# Interface edits in a nanobody designed against endoribonuclease YbeY

The target is endoribonuclease YbeY from Gammaproteobacteria.

Target sequence: MTMQLDLQVVVSDPELPAAKDIEQWTRAALSIAEHPGGELTLRVVSEEEMSSFNLRFCGHHGSTNVLSFPVDDPPGITTGILGDILVCPAVLRREVAGSETPLAAHWAHMVVHGVLHLCGYDHQSECDAGVMEGLESDVLQGFGFTNPYRVS

Starting nanobody, numbered sequentially along the chain: EVQLVESGGGVVQPGRSLRLSCAASGFEIFRYYMHWVRQAPGKGLEWIGNIDKWGTENYNPSLKSLVTISRDDSTNTLYLQMNSLRAEDTAIYYCARGLGKFSRRYLYGLDYWGKGTLVTVSS

Computed backbone of the complex, before any changes:
Amino acid sequence: MTMQLDLQVVVSDPELPAAKDIEQWTRAALSIAEHPGGELTLRVVSEEEMSSFNLRFCGHHGSTNVLSFPVDDPPGITTGILGDILVCPAVLRREVAGSETPLAAHWAHMVVHGVLHLCGYDHQSECDAGVMEGLESDVLQGFGFTNPYRVS
Amino acid sequence: EVQLVESGGGVVQPGRSLRLSCAASGFEIFRYYMHWVRQAPGKGLEWIGNIDKWGTENYNPSLKSLVTISRDDSTNTLYLQMNSLRAEDTAIYYCARGLGKFSRRYLYGLDYWGKGTLVTVSS
Repeated sequence: MTMQLDLQVVVSDPELPAAKDIEQWTRAALSIAEHPGGELTLRVVSEEEMSSFNLRFCGHHGSTNVLSFPVDDPPGITTGILGDILVCPAVLRREVAGSETPLAAHWAHMVVHGVLHLCGYDHQSECDAGVMEGLESDVLQGFGFTNPYRVS
Repeated sequence: EVQLVESGGGVVQPGRSLRLSCAASGFEIFRYYMHWVRQAPGKGLEWIGNIDKWGTENYNPSLKSLVTISRDDSTNTLYLQMNSLRAEDTAIYYCARGLGKFSRRYLYGLDYWGKGTLVTVSS
């Protein structure tokens, strides 16, 4: 598997994961999806920038935790281009505030989630969600994190 | 219909600067990776650089100090600023639309190309 990750960190945040961790989570997600790899961008953005891009690209107001922009290859062609992921650390921090979930586990989950979307997985239906969530859980357990979808 | 039209080429003296324009129609340039590529006489294609969807610029390391890529989303126009031009910068300059950042090696991630504009650097 070949991977070219363009990691664009445009915010100052003392709690960001190391670049090597983001790379490892990305590789693990590609591996469990059985994806041959390729190029992708992961941009770490402010809440303001996420809100701007969410509106500009998706037509939605406000910020969110992660956005994924997959690239569809033309028929019969393999370009090796997966697409782009935006992650907003301020939103991730807020989502785990007051919970037992470590921020690092949530980061890993969002990176894996974004990469699986670039690979064509979807959780719009219950059937598709079950497959995608199963893959996410398996990757996270491999890093020693708990299943984020556990019903307790 | 997707179209890309380069302009601003011509004959310039060595050491001068030149700005090329690429007017795009049929799509919004901010949604794609927009690239500049050149071909010197008798040579293969050489990737110059791009600007990604997020505004991040990437350059061929050998050209990084000599060129600047920008875009104006309101006029749907891509630009290439070239400085300190040399005779070896004589080439046809193309703008191209791409799906990704890393296309220097195979270039076929570039789905639409302009006709090119000729730049001749001659004393």

All structures and binding effects described here are computed rather than measured.

## Step 1: Y33H+G100N

Within the binder, Y33H+G100N decreases predicted affinity for the target. Beforehand, Y33 in CDR1 hydrogen-bonds to target T41 and D84 and rests against D84, while G100 in CDR3 grazes target E39 and I81. The variant cannot be placed reliably. Histidine may be too short to replace tyrosine's hydroxyl, or asparagine may crowd the loop, but the two effects are not separated. The starting design remains the running best.

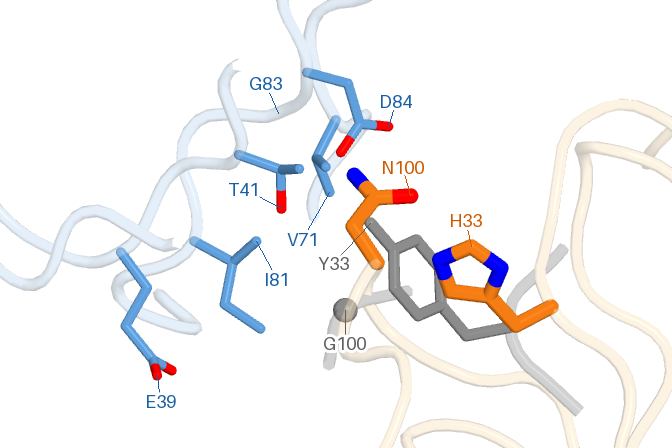
Y33H+G100N near target E39, T41, I81 and D84, with old side chains gray, new ones orange and target residues blue. Each close-up shows one of several predicted models, with close polar atoms joined by dashes; the discussion ignores those that don't recur across predictions.

## Step 2: S103A+Y106N

Where S103A+Y106N is made, the binder's predicted affinity climbs. In CDR3, position 103 has no stable target contact with either side chain. Y106 only brushes target E39 and T79, whereas N106 hydrogen-bonds to the T79 backbone, a plausible but unisolated source of the gain. Elsewhere, binder R31 gains a hydrogen bond to the target F57 backbone, while binder D52 and W54 lose theirs to target Q8 and D84. Both edits are carried forward.

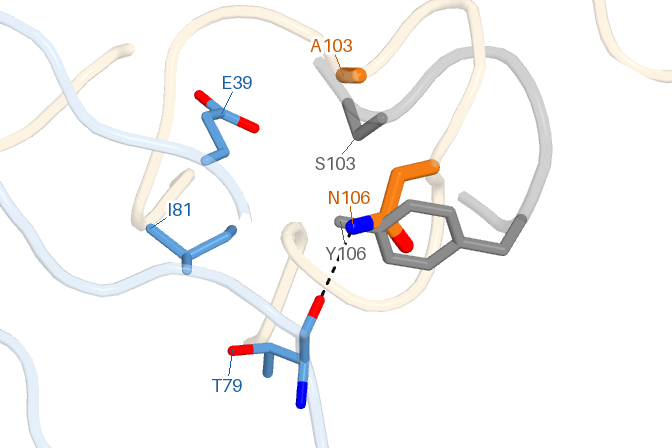
S103A+Y106N with target E39, T79 and I81.

## Step 3: W54F

It would seem that W54F leaves predicted affinity far lower. W54 in CDR2 lies against target R43, F53, F57, F69, D84 and L86, a largely hydrophobic patch. With phenylalanine, no dependable binding arrangement emerges, suggesting that the larger indole ring anchors the binder. W54 is retained.

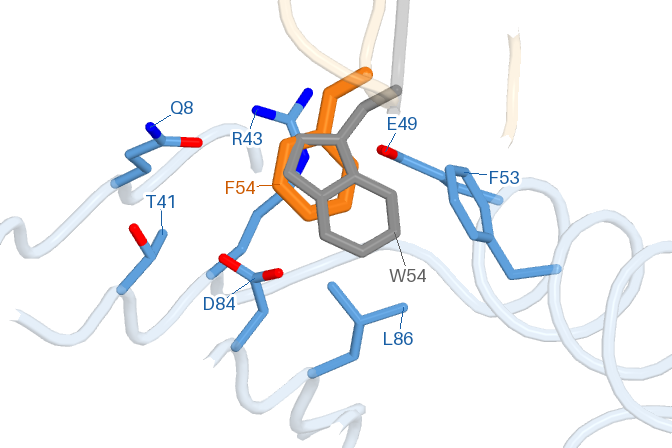
W54F with target R43, F53, D84 and L86.

## Step 4: K101Q

The K101Q variant is predicted to bind better. This CDR3 residue exchanges a salt bridge with target D6 for a hydrogen bond, keeping its packing on D6 and its backbone hydrogen bond to target E39. Binder D52 and W54 recover their bonds to target Q8 and D84, although D52 again approaches the like-charged D6 and binder R31 loses its bond to target F57. A neutral amide appears sufficient here, and the benefit may lie in the wider adjustment. K101Q joins the running best.

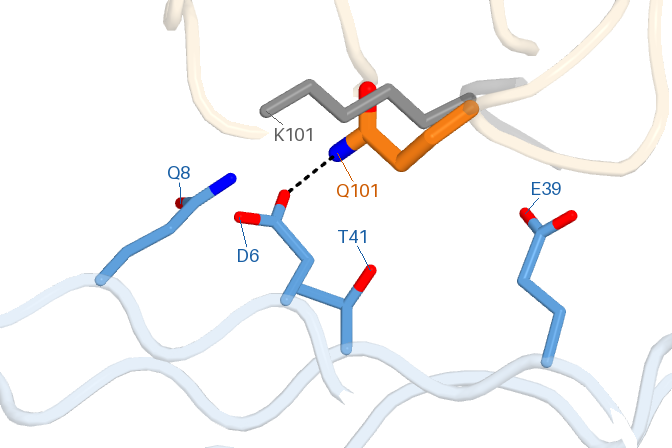
K101Q with target D6, Q8, E39 and T41.

## Step 5: W54F

On the updated running best, W54F shows a large loss in computed affinity. F54 still meets target R43, F53, D84 and L86, but no longer reaches F57 or F69. Lacking the indole NH, it also gives up the hydrogen bond to D84. Reduced coverage of the aromatic patch probably contributes to the loss, and the edit is dropped.

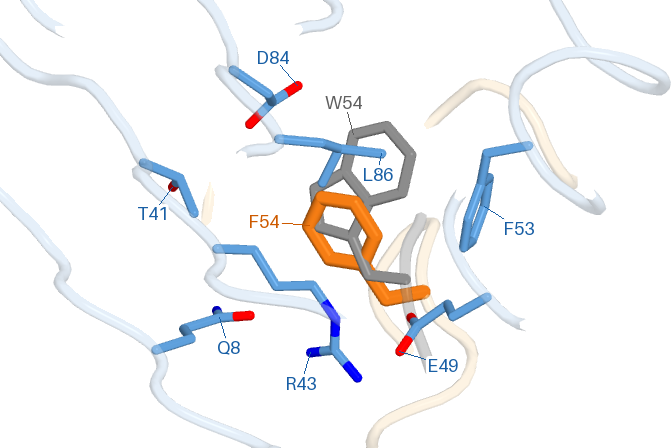
W54F beside target T41, R43, F53, D84 and L86.

## Step 6: G100F

The G100F edit sharply decreases the binder's predicted affinity. G100 makes only marginal contact with target E39 and I81, and the variant has no trustworthy modelled placement. There may be no room for a ring, or CDR3 may need the backbone freedom of glycine. G100 stays.

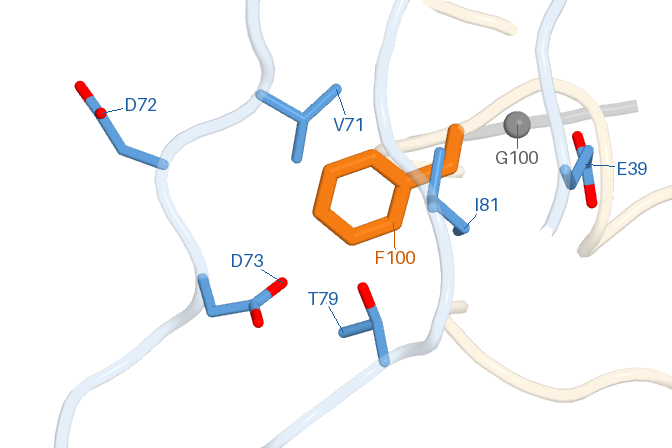
G100F laid onto the earlier design's pose, near target E39, V71, T79 and I81.

## Step 7: R31Q+N106A

Where R31Q+N106A is made, predicted affinity falls steeply. In CDR1, Q31 leans on target F57 as arginine does. In CDR3, alanine cannot supply the hydrogen bond that N106 makes to the target T79 backbone. That lost bond is a likely cost, though removing the charge at binder position 31 may also matter. Neither edit is kept.

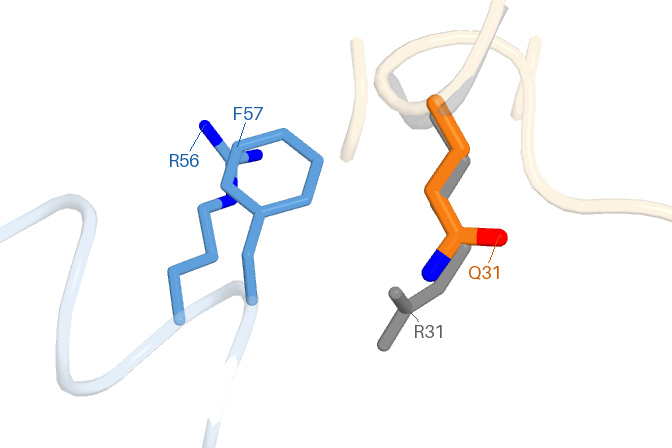
R31Q with target R56 and F57.

## Step 8: T56D+F102N

It would seem that T56D+F102N leaves predicted affinity higher. In CDR2, T56 hydrogen-bonds to target Q8 and R43, whereas D56 forms a salt bridge with R43. In CDR3, N102 gives up phenylalanine's packing against target Q4, D6 and E39 and holds E39 through a backbone hydrogen bond.

Binder R31 regains its bond to the target F57 backbone, binder Y33 and D52 lose theirs to target T41 and Q8, and D52 is no longer close to the like-charged target D6. Better charge pairing may explain the gain, but neither edit is tested alone. Both are carried forward.

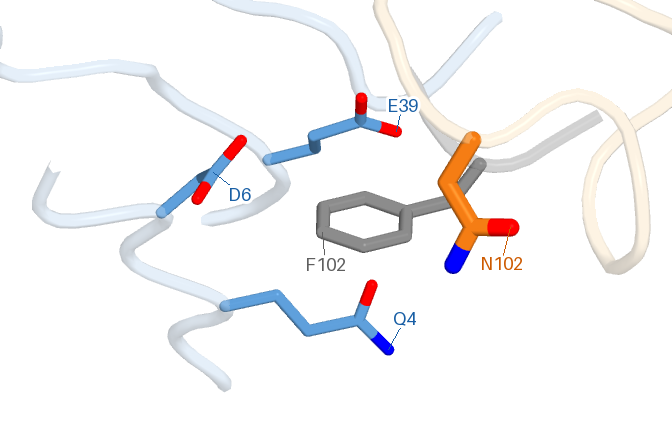
F102N with target Q4, D6 and E39.

## Step 9: W54F

In this background, the W54F variant is predicted to bind worse. The smaller ring picks up target T41 but again loses F57 and F69. The added contact apparently does not make up for two aromatic partners, and the running best is unchanged.

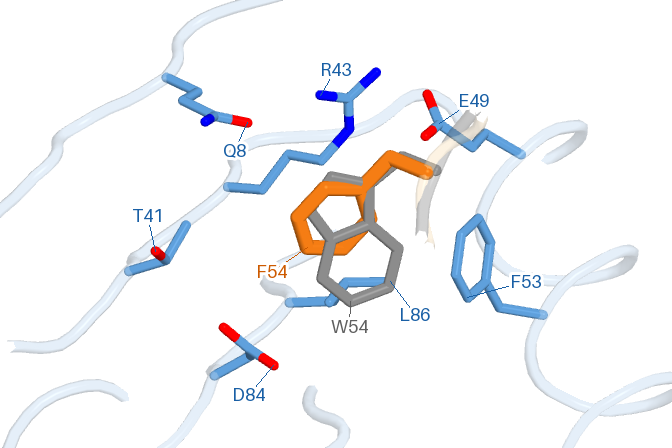
W54F among target T41, R43, F53, D84 and L86.

## Step 10: K53R+W54F

Variant K53R+W54F shows a large loss in computed affinity. In CDR2, R53 reproduces lysine's packing against target F57 and its salt bridge with target D84. F54 lacks tryptophan's contacts with target F57 and F69, and binder R31 loses its bond to the F57 backbone. Given its effect alone, W54F probably bears much of the cost, while the role of K53R is unresolved. Both edits are dropped.

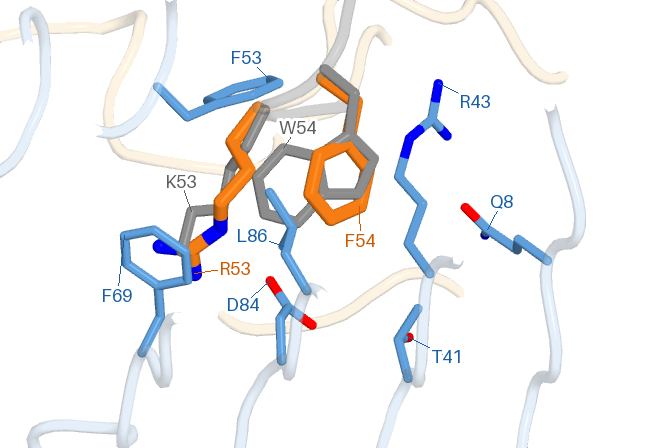
K53R+W54F with target R43, F53, F69, D84 and L86.

## Step 11: L99W

Within the binder, L99W greatly decreases predicted affinity. L99 in CDR3 sits against the nonpolar target residues V71 and P74. Tryptophan contacts V71, D72 and I81 instead, and binder N106 loses its hydrogen bond to target T79. The bulkier ring may shift CDR3 against these target loops. L99 is retained.

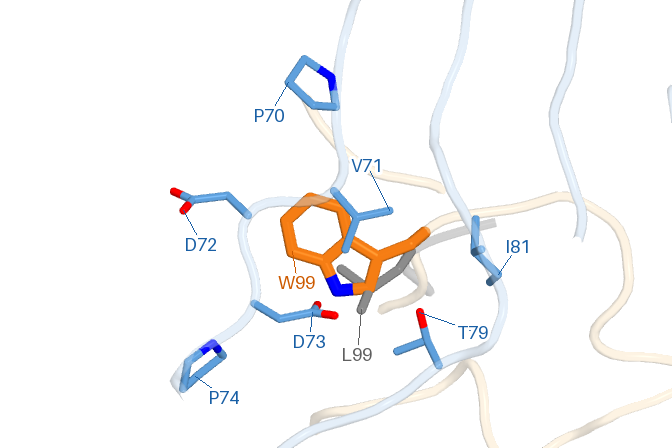
L99W with target V71, D72, P74, T79 and I81.

## Step 12: Y33L+L99R

Where Y33L+L99R is made, expected affinity drops markedly. In the running best, Y33 hydrogen-bonds to and rests on target D84, and L99 covers target V71 and P74. The variant's placement is too uncertain to assign contacts. Leucine lacks the hydroxyl and arginine brings charge to a nonpolar contact, so either could be responsible. Neither is kept.

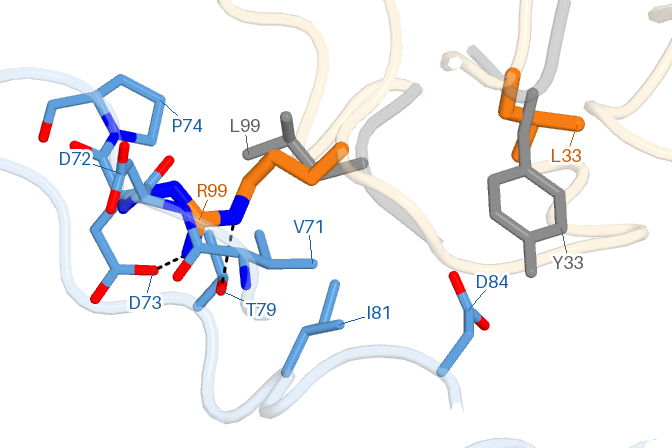
Y33L+L99R with target V71, P74, I81 and D84.

## Step 13: K53V+G100M

It would seem that K53V+G100M leaves predicted affinity much lower. No reliable complex is obtained. Valine cannot form the salt bridge that binder K53 makes with target D84, and methionine adds bulk where G100 skims target E39 and I81. Either change could disrupt the fit, and the running best stands.

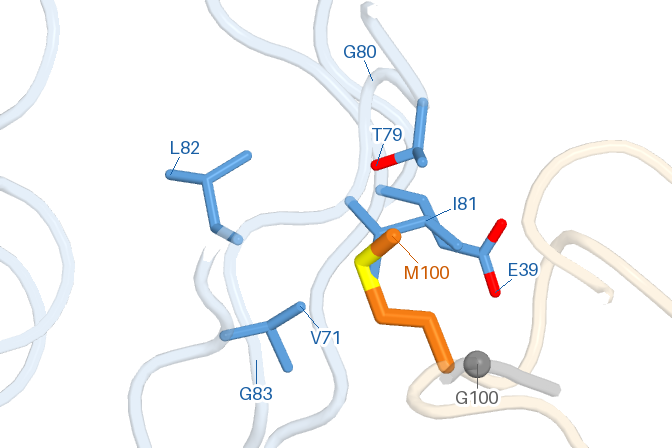
G100M laid onto the earlier design's pose, near target E39, V71, T79 and I81.

## Step 14: D52N+L99G

The D52N+L99G variant is predicted to bind far worse. D52 in CDR2 has only a faint contact with target Q8, and N52 has no persistent partner. Glycine at position 99 replaces leucine's packing on target V71 and P74 with glancing contacts to V71 and I81. Lost hydrophobic packing is the likelier cause, although it is not isolated. Both edits are discarded.

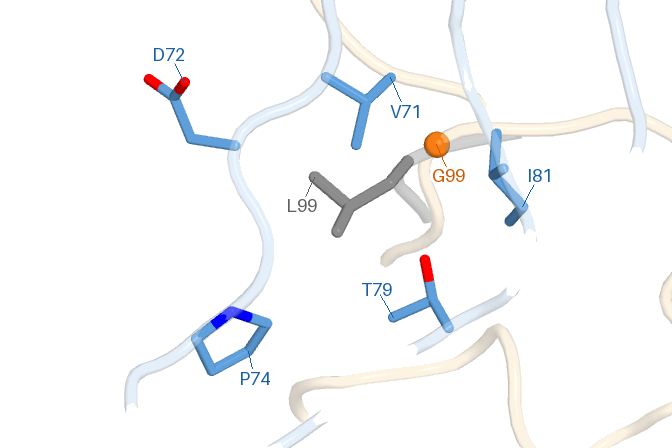
L99G with target V71, P74 and I81.

## Step 15: Y108K

Variant Y108K shows a gain in computed affinity. At this CDR3 position, tyrosine and lysine alike only brush target I77, T78 and T79, so the contacts do not explain the improvement. Y108K joins the running best.

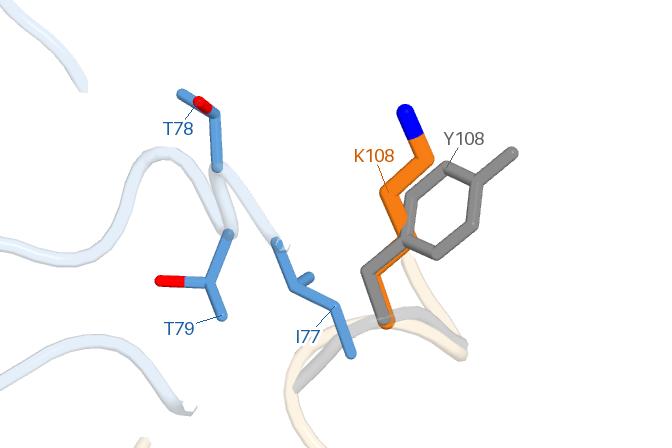
Y108K with target I77, T78 and T79.

## Step 16: W54F+N102F

Within the binder, W54F+N102F strongly decreases predicted affinity. F102 restores packing against target Q4, D6 and E39 and keeps the backbone bond to E39. F54 again trades target F57 and F69 for T41, and binder R31 loses its bond to the F57 backbone. The restored CDR3 packing does not appear to offset the smaller ring in CDR2. Neither edit is carried forward.

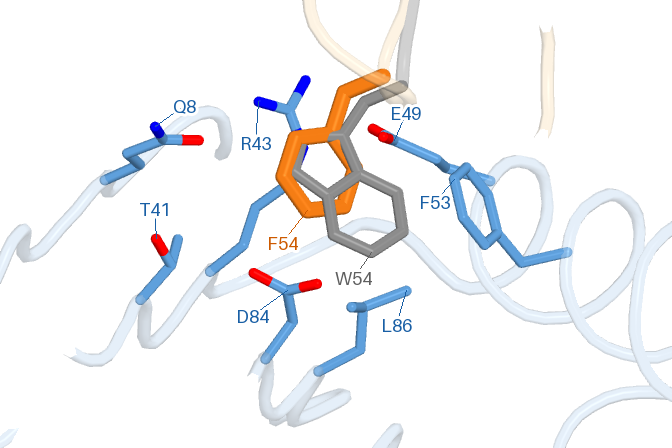
W54F near target T41, R43, F53, D84 and L86.

## What the predictions favor

The overall best design carries T56D+K101Q+F102N+S103A+Y106N+Y108K. It is predicted to bind far better than the starting design, and its interface is modelled with confidence.

Final sequence: EVQLVESGGGVVQPGRSLRLSCAASGFEIFRYYMHWVRQAPGKGLEWIGNIDKWGDENYNPSLKSLVTISRDDSTNTLYLQMNSLRAEDTAIYYCARGLGQNARRNLKGLDYWGKGTLVTVSS

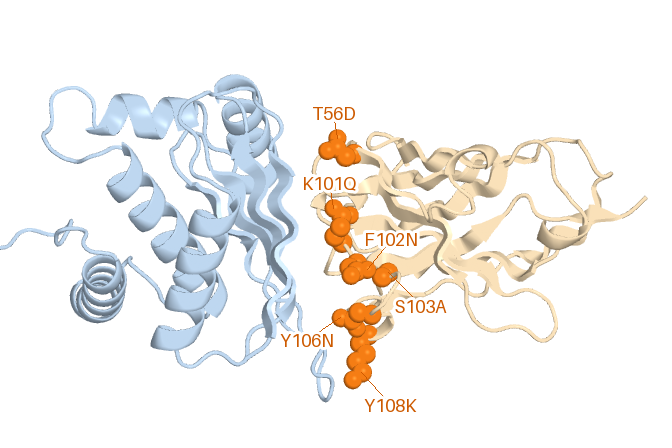
The final complex, with the target pale blue, the binder pale orange and side chains that differ from the start as orange spheres.

Against YbeY, the predictions most clearly favor tryptophan at binder position 54, spanning target F53, F57, F69 and L86. Around it, binder F30 and R31 rest on target F57, while target D84 takes a hydrogen bond from binder Y33 and a salt bridge from binder K53. Acidic side chains at binder positions 56 and 73 pair with target R43 and R56, respectively.

In CDR3, the predictions favor a medium-sized hydrophobic residue, leucine, at 99 against target V71 and P74, followed by glycine at 100. Neutral amides suit 101 and 102, which hold target E39 through backbone hydrogen bonds, and 106, which bonds to the target T79 backbone. Lysine is preferred to tyrosine at 108 for no evident structural reason.

The predictions disfavor shrinking W54 to phenylalanine and placing bulky rings at 99 or 100. On the less direct evidence of paired edits, they also disfavor charge or glycine at 99, other side chains at 100, and removing the polar contacts of binder Y33, K53 or N106.